Scientist: The target is an SCP2 domain-containing protein from Actinomycetes: MEYLSEEFFAEFSRRGRKLAEQPGLSLVVQYLITEVPDGRADVHYYFDVRDGRIEHAVLGDAPQPDISIATTFADNLRILVGELAASEAFMSGRLRPSGNMAKLTAMMPLVQSTGYQQLVATMRGLCAIPA

The starting binder is an 88-residue minibinder: SKRTFKNFAELLLRFAKEAKEAEEKGEKEEVKFDEKQFKKLIDMFKKIFPELMTEEVKNILKEMEELFKKDPKELIEFLKNVIKELEQ

A model of the two together, with the target as the first chain:
């Protein structure tokens, strides 16, 4: 499947619903992907996280996101292919968060979890990665 | 690596400002950024970037932890000064 396609997010959602429950970890995280190749428009998508599970991964804008994360297409792809850890990207400024910083901190155990990392690795295996 | 530490200091500054604002309003949210979470961020940075842990950086991180516990307003000023020095 193509990276950041509707099919990609539909599959991400199906697998995200199988993550381990983390009661109380509920938030909406908006992603703003810039510098998309070939002069293409920015890609916007969001995760609706409910009790530590990614209930929906959806192309477009959430009505009221708790957090917005800006990054580049290249860095977002590096995270997918395992060349850049999400935690490292946050600490170094490659993922630029805004909004509810307390909820960002609460989300960090999820993004560092084995279950989430396995989900991302599985999605990497299902994508045709551009050269 | 100077840029990496600067970016981390800027991240911590945003957390410190939110913590100060929450205390001034007297509000306690369900999800709270406290001393334990602040220390976890610092510990994570040390684990991810061990090559940046000079004695100077270790001392700065230690001061950040002490100031967060004591007075977030003083932490904010300290972080602004650290960021300013790293821009040179």
């Amino acid at each position: 499947m193509e990276y950041l396609s509707e099919e990609f997010f539909a599959e991400f959602s199906r697998r995200g619903r199988k993550l381990a429950e983390q009661p109380g970890l509920s938030l909406v995280v908006q992603y703003l992907i810039t510098e998309v190749p070939d002069g293409r428009a920015d890609v916007h998508y969001y995760f609706d996280v409910r009790d530590g599970r990614i209930e929906h991964a959806v192309l477009g804008d959430a009505p009221q996101p708790d957090i917005s994360i800006a990054t580049t297409f290249a860095d977002n792809l590096r995270i997918l292919v395992g060349e850049l850890a999400a935690s490292e990207a946050f600490m170094s400024g490659r993922l630029r968060p805004s909004g509810n910083m307390a909820k960002l901190t609460a989300m960090m155990p999820l993004v560092q979890s084995t279950g989430y990392q396995q989900l991302v690795a599985t999605m990497r295996g299902l994508c045709a990665i551009p050269a | 690596s100077k840029r990496t530490f600067k970016n981390f200091a800027e991240l911590l500054l945003r957390f410190a400002k939110e913590a100060k604002e929450a205390e001034e309003k007297g509000e306690k949210e369900e999800v709270k950024f406290d001393e334990k979470q602040f220390k976890k961020l610092i510990d994570m940075f040390k684990k991810i970037f061990p090559e940046l842990m000079t004695e100077e950086v270790k001392n700065i991180l230690k001061e950040m932890e002490e100031l967060f516990k004591k007075d977030p307003k003083e932490l904010i000023e300290f972080l602004k000064n650290v960021i300013k020095e790293l821009e040179q």

Where do they meet?

Colleague: The binder's first two helices cover a target patch running from Ser87 to Met108, including helical Met91 and Met101 and a strand and loop around Pro97 and Gly99. Every structure and outcome here comes from computer prediction, not measurement.

Scientist: The first trial puts E29K/V31K into the binder. Is it worth it?

Colleague: Not for binding; no change is expected. Val31 packs against target Ala102, which Lys31 only grazes, and Lys29 loses the glutamate's faint contact with target Asn100. These contacts seem peripheral.

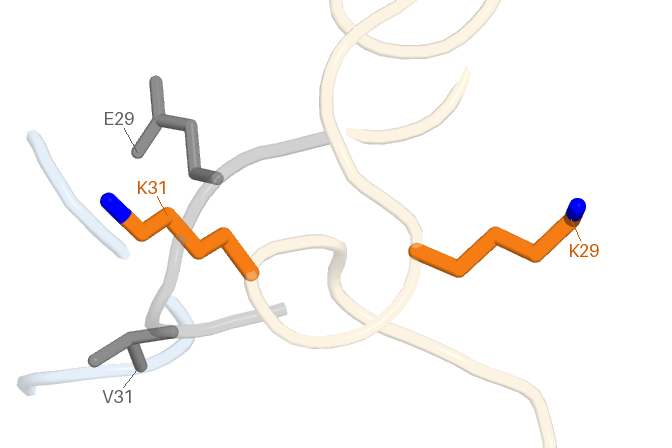
E29K/V31K, with old side chains gray and new ones orange; target residues, blue in the close-ups, are too distant to appear here. Throughout, dashed lines are the polar contacts of just the one model drawn; the text goes by what most predictions agree on, which may be fewer bonds.

Scientist: Does the binder attach better after L11M/R14F/E18F?

Colleague: No, it is predicted to attach less well, with no reliable pose. In the parent sequence, Leu11 rests on target Pro97, while Arg14 and Glu18 hydrogen-bond to the backbone of target Pro97 and Met101. Phenylalanine side chains cannot make those bonds, though no single mutation can be blamed.

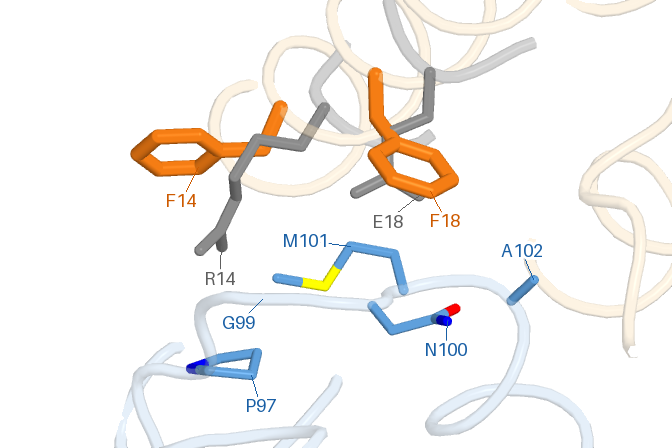
R14F and E18F beside target Pro97, Gly99 and Met101.

Scientist: What is N7T/E18L likely to do to binding?

Colleague: Likely nothing. Thr7 still touches target Ser92 but loses asparagine's bond to its backbone. Leu18 gives up the bond to target Met101 and lies against Met101 and Ala102. Added nonpolar contact may offset the lost bonds.

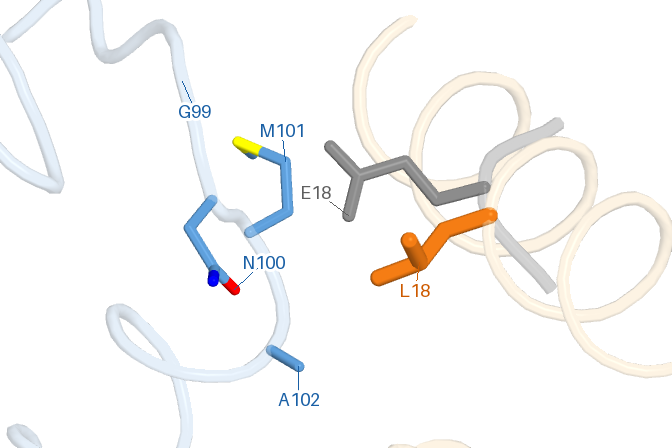
E18L near target Met101 and Ala102.

Scientist: Is L11V/F49D predicted to improve on the parent sequence?

Colleague: No, it is a step backward, and the binder cannot be placed confidently. Valine shortens the side chain reaching target Pro97, and aspartate puts a negative charge where Phe49 meets target Glu88 and Met91. Either could hurt.

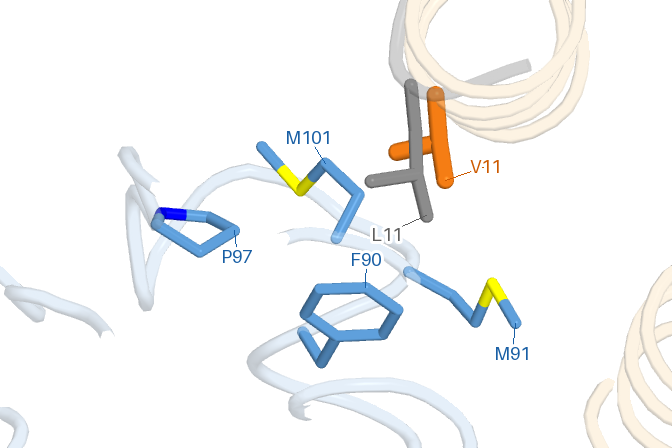
L11V among target Phe90, Met91, Pro97 and Met101.

Scientist: Is F8W/L41I/F45L expected to increase affinity?

Colleague: No; a large decrease is expected, with no dependable pose. Phe8 and Phe45 normally press on target Met91, and Leu41 on target Met108. All the replacements are hydrophobic, so I infer that shape matters somewhere in this cluster.

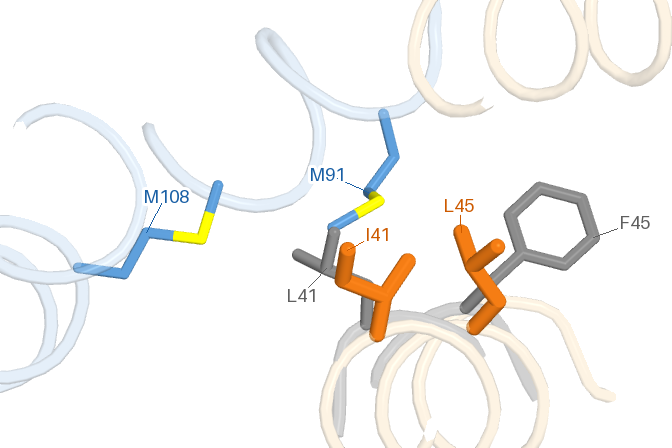
L41I and F45L overlaid on the parent's pose, near target Met91 and Met108.

Scientist: If the parent sequence acquires F8K/E18M, which way does binding move?

Colleague: Downward, most likely, and the pose becomes uncertain. Lysine brings charge to Phe8's nonpolar contact with target Met91, while methionine cannot keep Glu18's bond to target Met101. Since leucine is tolerated at 18, I suspect Lys8 more.

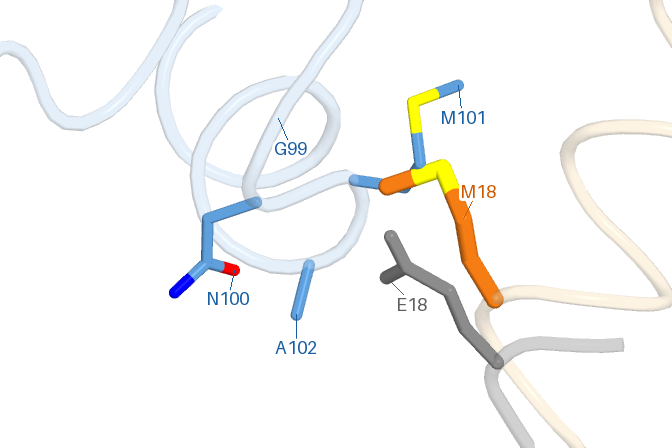
E18M overlaid on the parent's pose, near target Asn100 and Met101.

Scientist: Is E29K/F33A/F49L worth making?

Colleague: Probably not; binding is predicted to fall, and no convincing pose emerges. E29K appears harmless in the first trial, which points toward the lost rings: Phe33 against target Ala102, and Phe49 against target Glu88 and Met91. This trial cannot separate them.

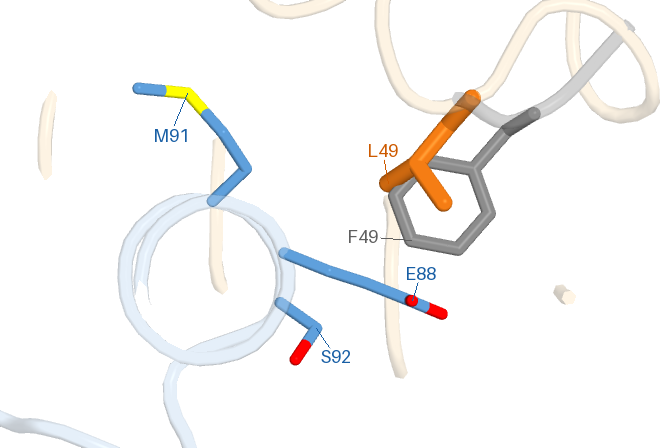
F49L beside target Glu88, Met91 and Ser92.

Scientist: Does R14Q make the binder attach better?

Colleague: Yes, it attaches better in the prediction. Gln14 keeps arginine's hydrogen bond to the target Pro97 backbone and also nestles against target Met101. Binder Glu18 gains a bond to the target Ala102 backbone, though Phe49 slips off target Met91. A shorter, neutral amide may fit this strand edge more closely. R14Q joins the parent sequence.

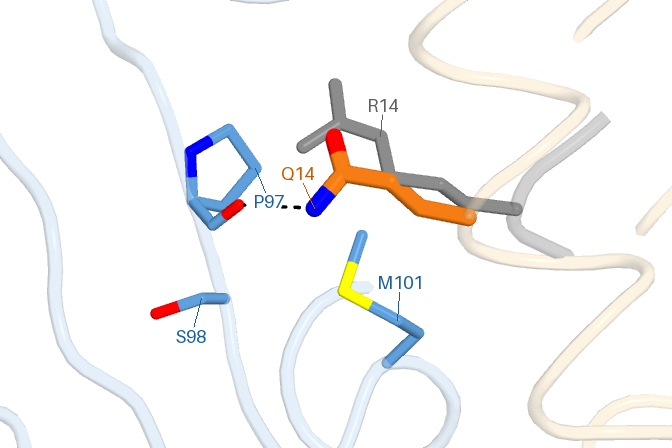
R14Q beside target Pro97, Ser98 and Met101.

Scientist: What is L11E likely to do?

Colleague: Likely diminish binding sharply, leaving no trustworthy pose. Leu11 now sits against target Met91 and Pro97. Burying a carboxylate in that greasy spot probably strips it of water with little compensation.

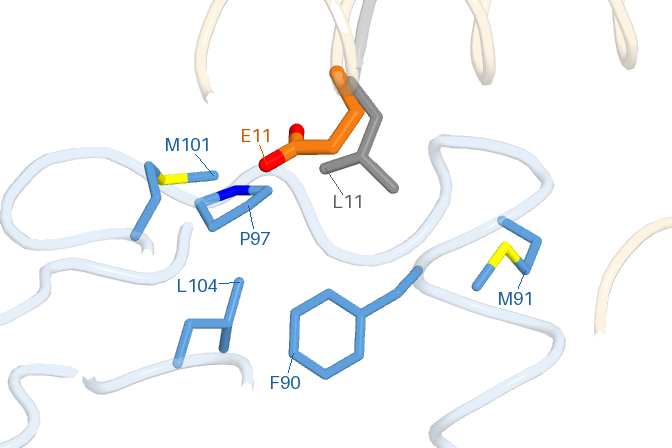
L11E overlaid on the parent's pose, among target Phe90, Met91, Pro97 and Met101.

Scientist: Is E18Q/P72L predicted to be an improvement?

Colleague: Yes, an improvement. Glu18 bonds to the backbone of target Met101 and Ala102; Gln18 bonds to that of Gly99 and Met101. An amide can donate as well as accept hydrogen bonds, which may suit this loop. Binder Leu11 and Phe33 also gain contact with target Met101. Position 72 stays off the interface, but an indirect contribution remains possible. Both mutations are carried forward.

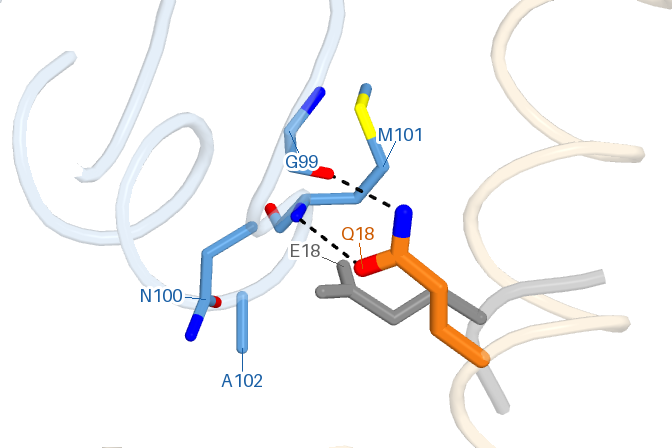
E18Q beside target Gly99, Asn100, Met101 and Ala102.

Scientist: Should E63K/M64A/F78K raise affinity?

Colleague: No; no change is expected. These positions, in the binder's third and fourth helices, make no lasting target contact before or after. Binder Asn7 shifts its backbone bonding from target Ser92 to Phe90 and Met91, with no apparent benefit.

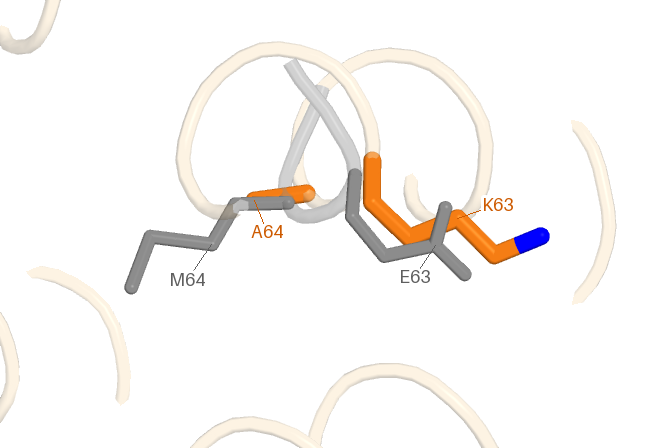
E63K and M64A, with no target residue close enough to draw.

Scientist: Suppose the parent sequence acquires K28E. Where does binding go?

Colleague: Probably nowhere; it stays flat. Neither lysine nor glutamate engages the target here, so the charge reversal seems unimportant. Binder Asn7 makes the same shift again.

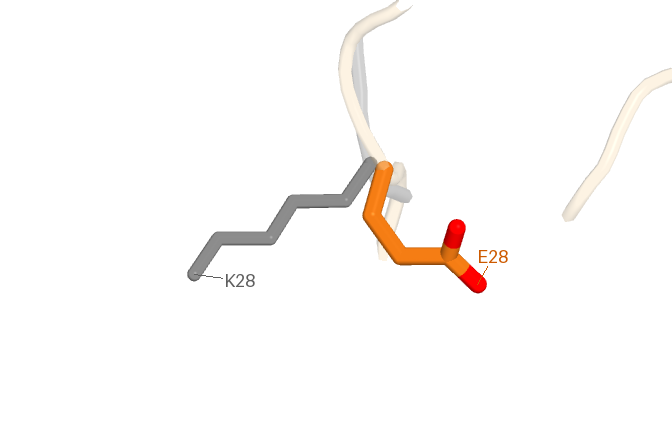
K28E, with no target residue in range.

Scientist: Is F15V worthwhile?

Colleague: Probably not; weaker binding is predicted. Val15 still touches target Met101, but binder Leu11 loses that contact, Gln37 leaves target Thr105, and Glu30 loses its salt bridge to target Lys103. The larger ring may brace the surrounding interface.

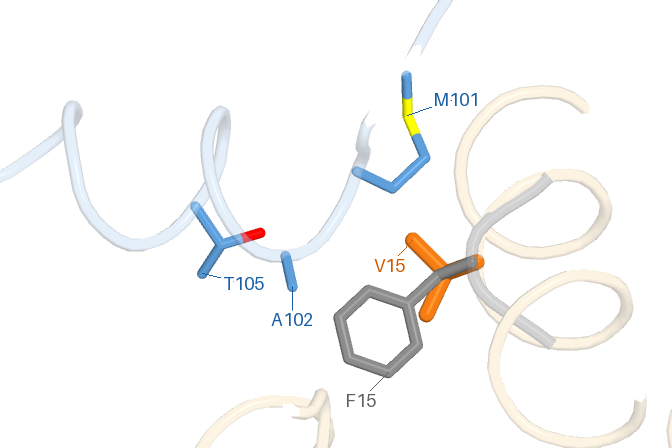
F15V near target Met101, Ala102 and Thr105.

Scientist: Does the binder hold on better with K28E/M64A?

Colleague: No, it is predicted to hold about as before. Neither position has a persistent target contact in either form, consistent with their earlier trials.

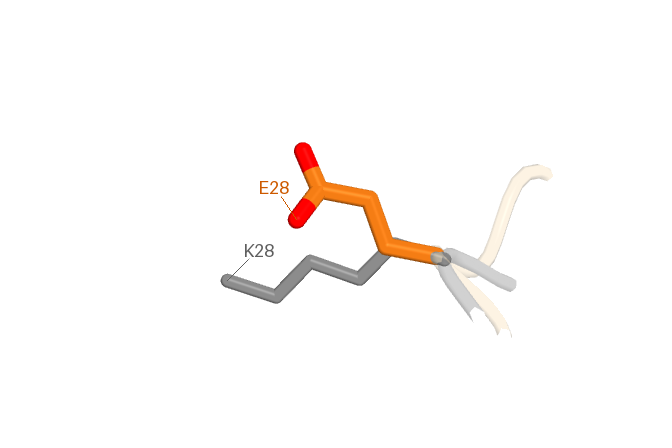
K28E in the K28E/M64A variant, with no target residue nearby.

Scientist: What is the likely effect of F33E/M64A/F78K on binding?

Colleague: It likely enhances it. Phe33 touches target Met101 and Ala102, whereas Glu33 makes no stable contact, and the binder's Glu30 and Val31 also let go. Meanwhile, binder Leu11 regains target Pro97, Gln37 reaches Ala102, and Leu41 reaches Met91, so the helices may settle differently. M64A and F78K remain off the interface and appear in an earlier neutral trial, which hints at F33E without isolating it. All three enter the parent sequence.

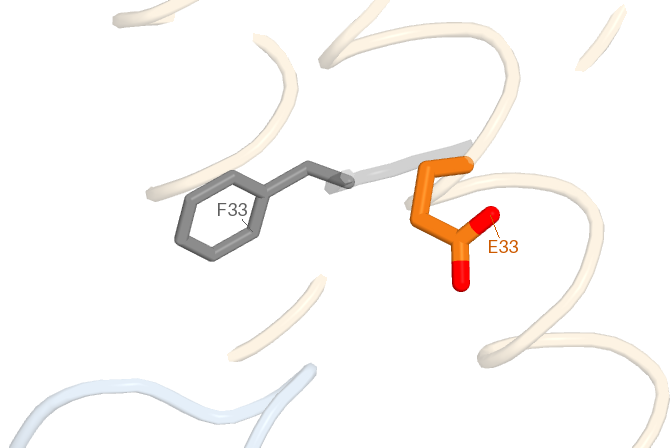
F33E, with the old binder overlaid on the new pose and no target residue close enough to show.

Scientist: Is Q18D predicted to beat the parent sequence?

Colleague: No, it is a large step backward. Asp18 keeps the contact and backbone bond with target Met101 but loses the bond to Gly99. That alone hardly explains the size, since glutamate and leucine manage without it in earlier designs. Short reach combined with a charge held near the loop may be the problem.

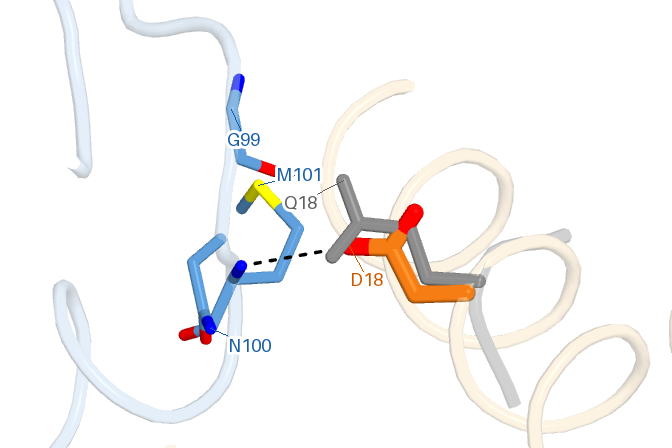
Q18D beside target Gly99, Asn100 and Met101.

Scientist: Which design is best overall?

Colleague: The one carrying R14Q/E18Q/F33E/M64A/P72L/F78K. It is predicted to bind far better than the start, with a confidently modelled interface: SKRTFKNFAELLLQFAKQAKEAEEKGEKEEVKEDEKQFKKLIDMFKKIFPELMTEEVKNILKEAEELFKKDLKELIEKLKNVIKELEQ

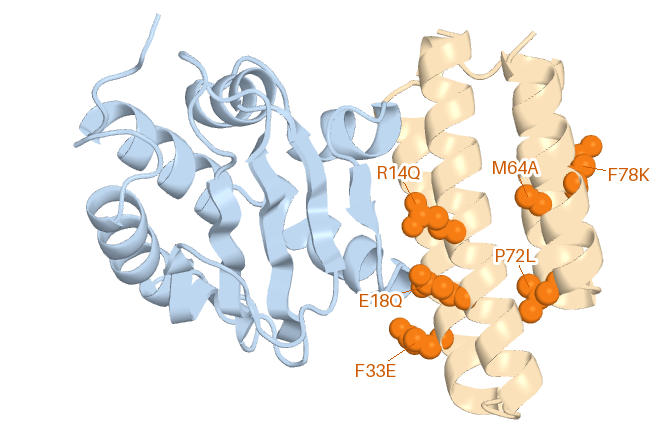
The whole final complex, with the target pale blue, the binder pale orange and side chains that differ from the start as orange spheres.

Scientist: What does this target want from a binder?

Colleague: The predictions favor hydrophobic cover for the target's methionines. Binder Phe8, Leu41, Phe45, Ile48 and Phe49 surround Met91, while Leu11 and Phe15 meet Met101. Alongside, they favor neutral amides that reach exposed target backbone: Gln14 for Pro97 and, probably, Gln18 for Gly99 and Met101. The ring at binder position 33 appears dispensable, and positions 28, 29, 31, 63, 64 and 78 seem tolerant.

They argue against glutamate at 11, valine at 15 and aspartate at 18. Less certainly, because those mutations come in groups, they also disfavor charging or reshaping the hydrophobic residues around target Met91.